# Reading a nanobody interface on a phasin, one swap at a time

The target is a phasin domain-containing protein from Sphingomonadaceae.

Target sequence: MPANDSSSDSKATVPTSADAGFEQVQQLLDMANRSRQASLNALRTSSARTSKLAVEATTKTIAYSQTAATASAEHLSRLTQIRDFKEAAELQAEFVQSRLSAFRDYLRDLGKTVETTLTDLTSD

The binder is a nanobody of 113 residues.

Starting sequence: QVQLVESGGGLVQPGRSLRLSCAASGYSLSDYFMAWYRQAPGKQRELVASIHRGGRTKYADSVKGRFTISRDNGKNTVYLQMNSLKPEDTAVYYCNVVFSGYWGQGTQVTVSS

The site runs from the target's Thr67 to Asp105 and is helical apart from a loop holding Ile82 and Asp84. It mixes charged residues, such as Glu74, Arg78, Glu90 and Glu94, with nonpolar Leu91 and Phe95.

Every structure here is a model, and every verdict on binding is a prediction drawn from it, with nothing measured. Each variant makes one swap in the template, our best binder so far. Numbering is sequential along each chain and follows no antibody scheme.

## 1. Position 33, CDR1

Is the variant with leucine in place of Phe33 predicted to improve on the template?

Prediction: No, the two are roughly equal. The phenylalanine only grazes the target's Arg78, Glu94 and Ser98, while leucine rests against Glu94. A smaller nonpolar side chain seems adequate here, but the template stays unchanged.

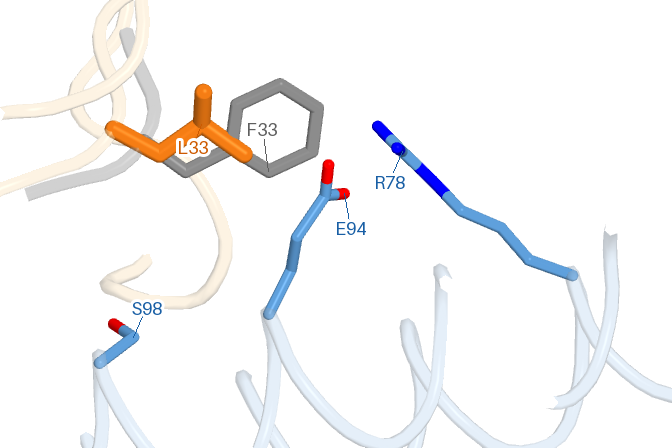
Leucine in place of Phe33, with the old side chain gray, the new one orange, and the target's Arg78, Glu94 and Ser98 blue. Here and below, any dashes link polar atoms that lie close in one sampled model; the text goes by what most predictions agree on, which may be fewer bonds.

## 2. Position 32, CDR1

Does phenylalanine in place of Tyr32 sacrifice modelled binding strength?

Prediction: Yes, a great deal of it. The tyrosine lies against the target's Ser101 and Ala102, hydrogen-bonding to their backbone and to Asp105. Phenylalanine lacks the hydroxyl, and the variant cannot be placed reliably. This template may depend on those bonds, and it keeps Tyr32.

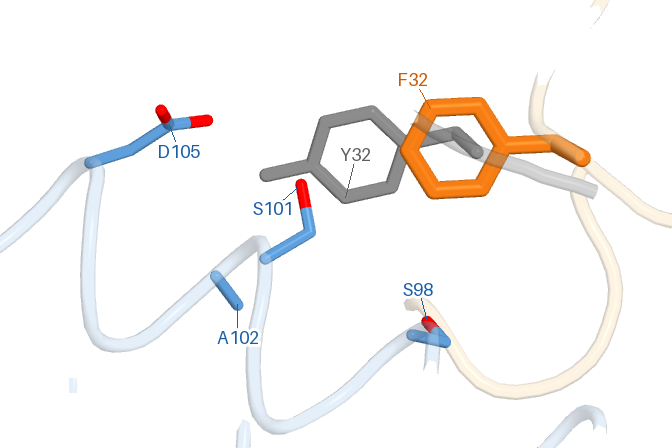
Phenylalanine in place of Tyr32, with the target's Ser101, Ala102 and Asp105.

## 3. Position 99, CDR3

Could glycine in place of Phe99 cost the binder some of its predicted grip?

Prediction: Yes, the grip loosens. Phe99 nestles among the target's Glu74, His75, Arg78, Leu91, Glu94, Phe95 and Ser98, while its backbone hydrogen-bonds to Glu74 and Arg99. The glycine variant has no dependable pose. Removing the ring probably empties this pocket and makes the loop more flexible, so Phe99 stays.

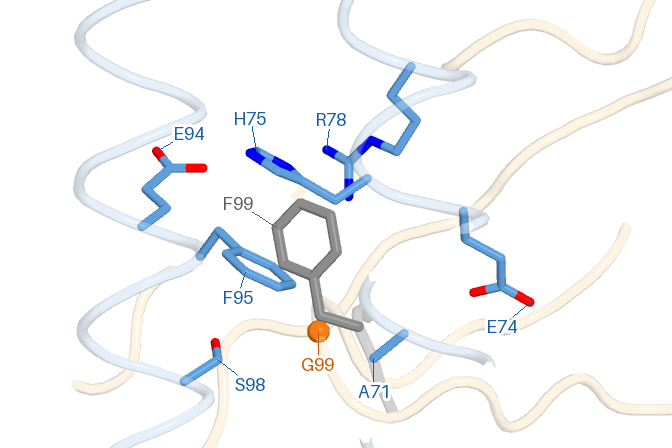
Glycine in place of Phe99, with the target's His75, Arg78, Glu94 and Phe95.

## 4. Position 31, CDR1

Is it fair to expect the variant with serine in place of Asp31 to outperform the template?

Prediction: No, it underperforms. The aspartate merely brushes the target's Ser101, yet with serine the model settles on no trustworthy arrangement. So light a contact does not explain the loss. We keep Asp31.

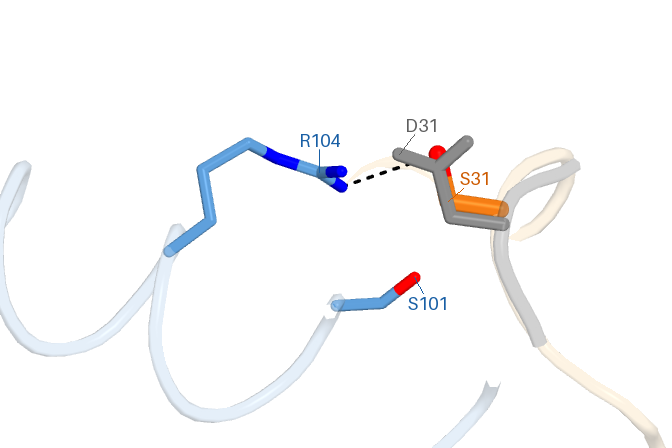
Serine in place of Asp31, with the target's Ser101 and Arg104.

## 5. Position 99, CDR3

Does leucine in place of Phe99 do anything to computed binding?

Prediction: Yes, it weakens it sharply. The ring's packing around the target's His75, Leu91 and Phe95 gives way to an uncertain pose. Leucine is nonpolar too, so the pocket appears to need the size or flatness of the ring, although that does not explain why glycine suffers less. The swap is dropped.

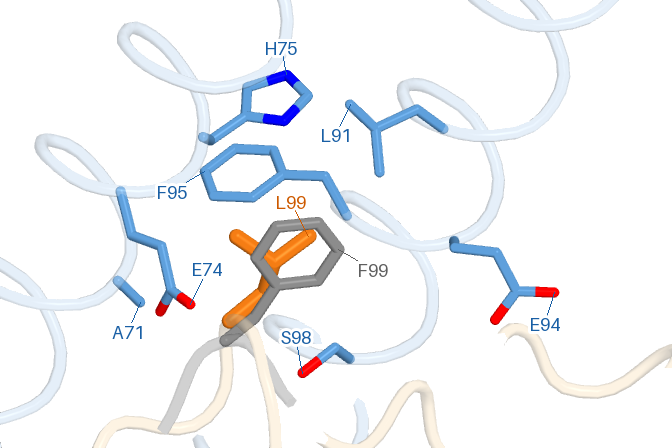
Leucine in place of Phe99, with the target's His75, Leu91, Glu94 and Phe95.

## 6. Position 100, CDR3

Would threonine in place of Ser100 be a predicted improvement on the template?

Prediction: Yes, an improvement. Serine skims the target's Thr67, Ala71, Glu74 and Arg99. Threonine is just as glancing, with Ala102 replacing Glu74, and the binder's Tyr102 leaves the target's Thr67. The contacts offer no clear reason for the gain, though a branched side chain might steady the loop. Thr100 joins the template.

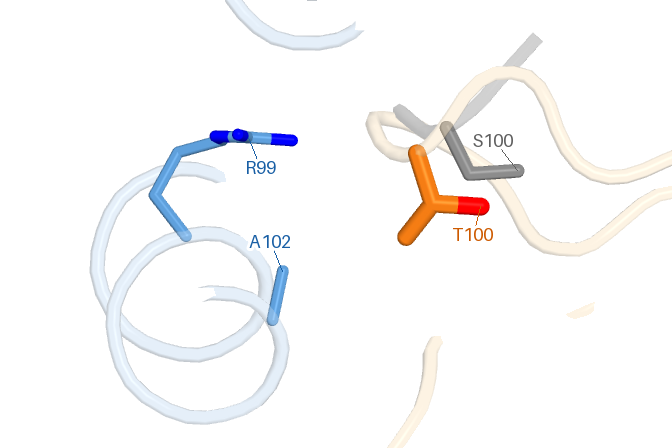
Threonine in place of Ser100, with the target's Arg99 and Ala102.

## 7. Position 31, CDR1

Is asparagine in place of Asp31 expected to sacrifice binding strength?

Prediction: Yes, strength is sacrificed. In the current template, Asp31 forms a salt bridge with the target's Arg104. Asparagine has a similar shape without the charge, and only grazes Ser101. Since neutral serine also loses ground, the negative charge may be useful here. Asp31 remains.

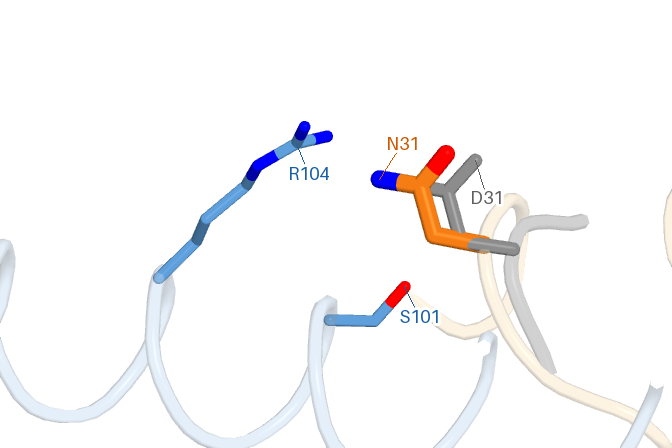
Asparagine in place of Asp31, with the target's Ser101 and Arg104.

## 8. Position 52, CDR2

Might tyrosine in place of His52 loosen the modelled grip?

Prediction: No, the grip tightens. Histidine leans on the target's Glu94, whereas tyrosine reaches Glu90 as well, and the binder's neighbouring Arg53 gains a backbone hydrogen bond to Glu94. The larger ring plausibly covers more of this helix. Tyr52 is carried forward with Thr100.

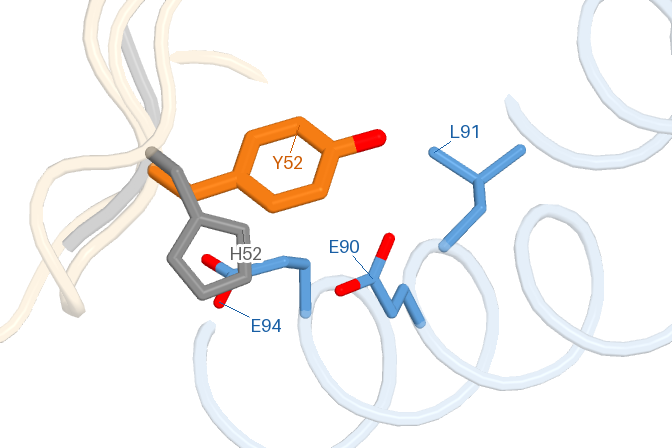
Tyrosine in place of His52, with the target's Glu90, Leu91 and Glu94.

## 9. Position 33, CDR1

On this updated template, is it correct that leucine in place of Phe33 gives better predicted binding?

Prediction: No, performance is on par. Phe33 now presses on the target's Arg78 and Glu94, and leucine retains only Glu94. Meanwhile the binder's Leu47 meets Arg78 and its Val98 meets Glu74, which may compensate. The template keeps Phe33.

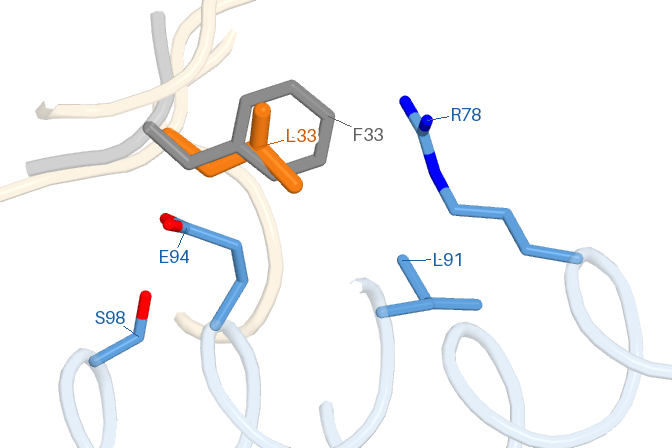
Leucine in place of Phe33, with the target's Arg78, Leu91 and Glu94.

## 10. Position 33, CDR1

Does tyrosine in place of Phe33 change predicted binding at all?

Prediction: Not really, it is neutral. Tyrosine still sits against the target's Glu94 and trades packing on Arg78 for a hydrogen bond to it. The binder's Tyr52, however, loses touch with Glu90. The changes seem to cancel, and the swap is not adopted.

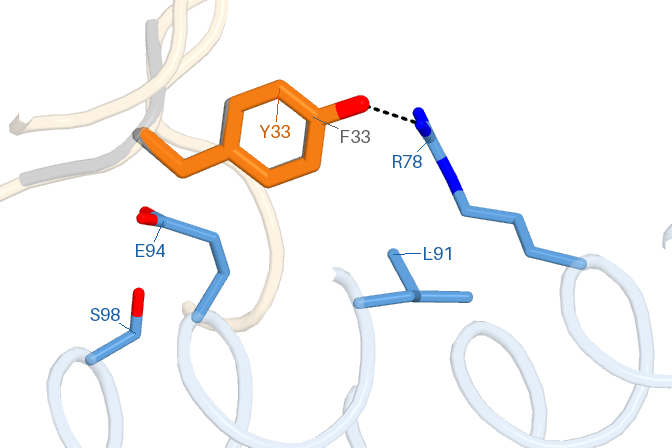
Tyrosine in place of Phe33, with the target's Arg78 and Glu94.

## 11. Position 99, CDR3

Is the variant with glutamine in place of Phe99 predicted to be a step up?

Prediction: No, it is a long step backward. Phenylalanine fills the pocket that includes the target's His75, Leu91 and Phe95, while the glutamine variant finds no convincing pose. A flexible, polar side chain is presumably a poor substitute there. Taken with glycine and leucine, this argues for keeping the ring, as the template does.

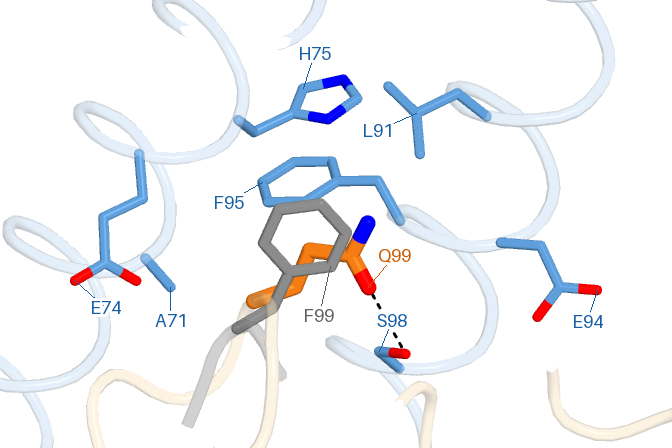
Glutamine in place of Phe99, with the target's His75, Leu91, Glu94 and Phe95.

## 12. Position 32, CDR1

With Tyr52 and Thr100 present, does phenylalanine in place of Tyr32 sacrifice computed strength?

Prediction: No, strength improves. Position 32 gives up its hydrogen bonds and keeps only its packing on the target's Ser101. The binder's Tyr27 now hydrogen-bonds to Ser101 and Asp105, and its Leu47 reaches Arg78. Its Asp31 loses both a backbone bond to Ser101 and the bridge to Arg104, so that bridge is evidently dispensable in this setting.

The same swap fares very badly in variant 2. Perhaps the intervening changes hold the binder well enough for CDR1 to rearrange, with Tyr27 taking over the polar work. Phe32 enters the template.

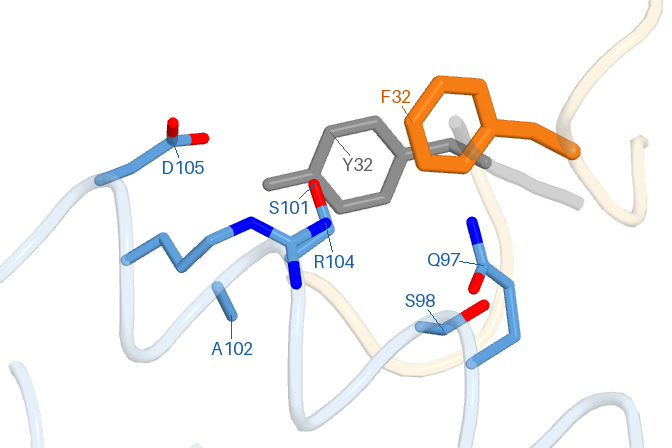
Phenylalanine in place of Tyr32, with the target's Ser101, Ala102, Arg104 and Asp105.

## 13. Position 54, CDR2

Could serine in place of Gly54 cost some of the expected grip?

Prediction: No, the grip stays about as before. Glycine makes no lasting contact, while serine hydrogen-bonds to the target's Glu90. Elsewhere the binder's Tyr27 loses its bond to Ser101, possibly offsetting the gain. Gly54 stays.

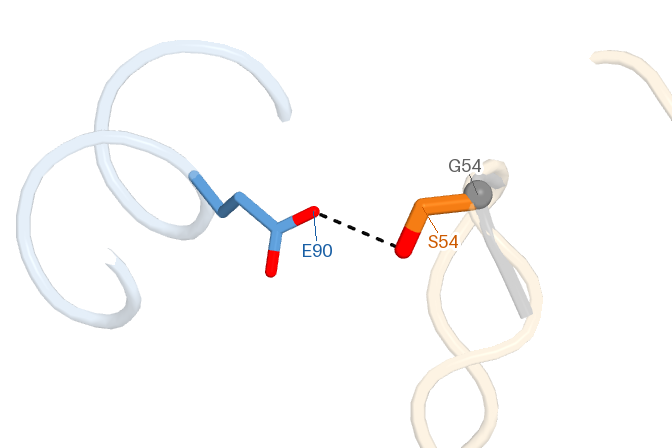
Serine in place of Gly54, with the target's Glu90.

## 14. Position 33, CDR1

Should we expect the variant with histidine in place of Phe33 to outperform the template?

Prediction: No, it underperforms badly. Phe33 here lies against the target's Arg78, Leu91 and Glu94, and with histidine no reliable pose emerges. Leucine and tyrosine are tolerated on earlier templates, which suggests that nonpolar bulk matters more than having a ring. We retain Phe33.

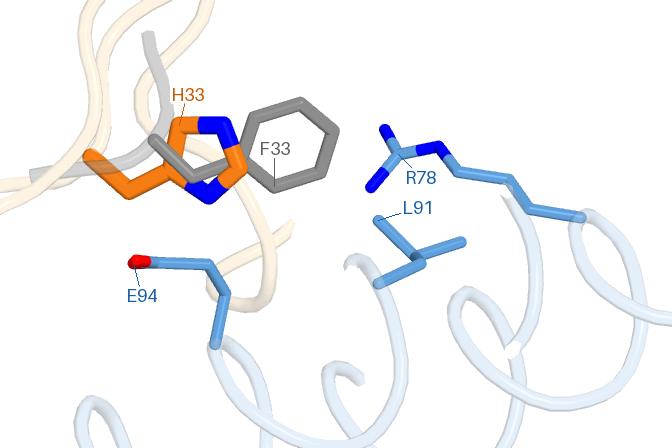
Histidine in place of Phe33, with the target's Arg78, Leu91 and Glu94.

## 15. Position 50, CDR2

Does tryptophan in place of Ser50 have any effect on modelled binding?

Prediction: Yes, it weakens it. Serine hydrogen-bonds to the target's Arg78, whereas tryptophan packs against Arg78 and Leu91. The binder's Phe33 and Tyr37 both lose their hold on Arg78, and its Tyr27 loses the bond to Ser101.

New contacts from the binder's Arg53, Arg56 and Tyr102, to Ser98, Glu90 and Asp105 respectively, do not make up the difference. The bulky ring probably crowds the arrangement around Arg78, and Ser50 is kept.

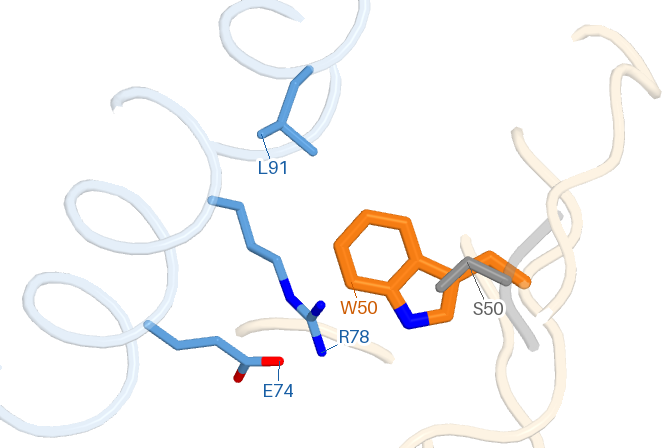
Tryptophan in place of Ser50, with the target's Glu74, Arg78 and Leu91.

## 16. Position 53, CDR2

Is lysine in place of Arg53 predicted to be an improvement?

Prediction: No, it is a large step backward. Lysine preserves the backbone bond and packing with the target's Glu94, but loses arginine's salt bridge to it and the contact with Gln97. The binder's Tyr27 and Phe32 let go of Ser101, and its Val98 loses a backbone bond to Ser98 while gaining contact with Arg78.

Charge alone appears insufficient, and arginine's longer reach and broad guanidinium group likely matter. Arg53 stays.

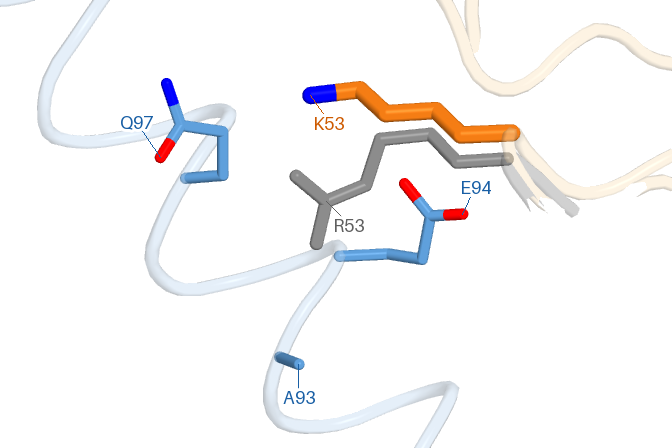
Lysine in place of Arg53, with the target's Glu94 and Gln97.

## 17. Position 52, CDR2

Does histidine in place of Tyr52 sacrifice predicted strength?

Prediction: Yes, heavily. In this template, tyrosine hydrogen-bonds to the target's Glu87 and spreads across Glu90, Leu91 and Glu94. Returning to histidine leaves the pose in doubt. As in variant 8, the longer ring seems to fit this surface better, and Tyr52 remains.

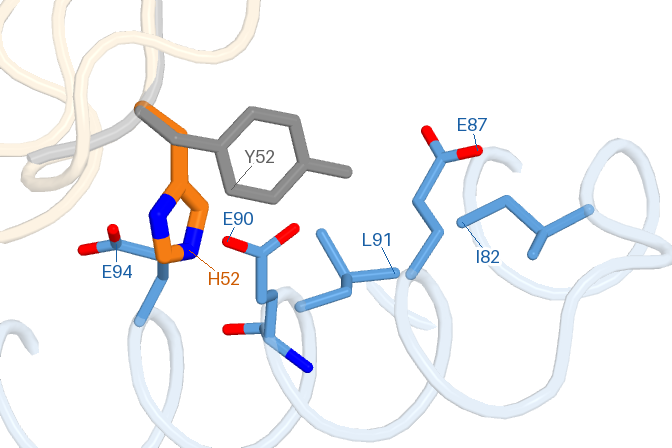
Histidine in place of Tyr52, overlaid on the template's pose, with the target's Glu87, Glu90, Leu91 and Glu94.

## 18. Position 33, CDR1

Could glutamine in place of Phe33 cost the binder some of its computed grip?

Prediction: Yes, the grip loosens greatly. Glutamine hydrogen-bonds to the target's Arg78 and Glu94 but gives up the ring's packing on them and on Leu91. The binder's Tyr27 loses its bonds to Ser101 and Asp105, and its Tyr37 loses one to Glu74.

The binder's Asp31 regains its bridge to Arg104, its Phe32 meets Ser98 and its Phe99 backbone bonds to Glu74, all without rescuing the variant. As with histidine, polar groups seem unable to replace nonpolar bulk here. The template keeps Phe33.

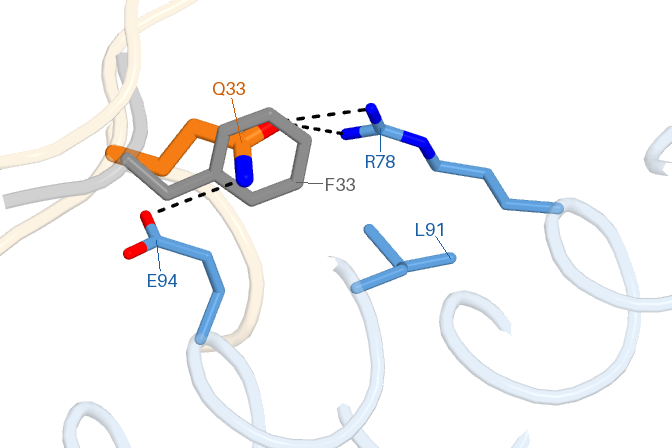
Glutamine in place of Phe33, with the target's Arg78, Leu91 and Glu94.

## What does this target want from a binder?

The best design carries phenylalanine in place of Tyr32, tyrosine in place of His52 and threonine in place of Ser100. It is predicted to bind far better than the starting nanobody, with a confidently modelled interface.

Final sequence: QVQLVESGGGLVQPGRSLRLSCAASGYSLSDFFMAWYRQAPGKQRELVASIYRGGRTKYADSVKGRFTISRDNGKNTVYLQMNSLKPEDTAVYYCNVVFTGYWGQGTQVTVSS

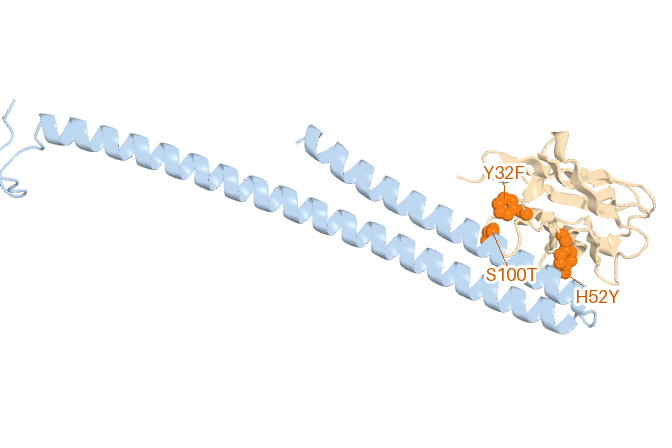
The final complex, with the target pale blue, the binder pale orange and the side chains that differ from the start as orange spheres.

At the centre, the predictions favor the binder's Phe99 in the pocket around the target's His75, Leu91 and Phe95, with threonine at binder position 100. Position 33 suits a largely nonpolar side chain, with leucine and tyrosine matching phenylalanine where tried. A small Ser50 leaves room for the binder's Phe33, Tyr37 and Leu47 to gather around the target's Arg78.

Along the acidic stretch, the predictions favor the binder's Tyr52 over the target's Glu87 to Glu94, and arginine specifically at position 53. The binder's Arg56 bridges to Asp84 and Glu90, and its Lys58 to Glu87, though neither position is tested. Near the target's Ser101 and Asp105, the binder's Tyr27 supplies hydrogen bonds, and Phe32 is favored only on the template that already has Tyr52 and Thr100.

The predictions disfavor glycine, leucine or glutamine at binder position 99, histidine or glutamine at 33, serine or asparagine at 31, tryptophan at 50, histidine at 52 and lysine at 53. Extra hydrogen bonds alone bring no predicted gain at 33 or 54, so the designs to favor are those that preserve the packing and contacts already in place.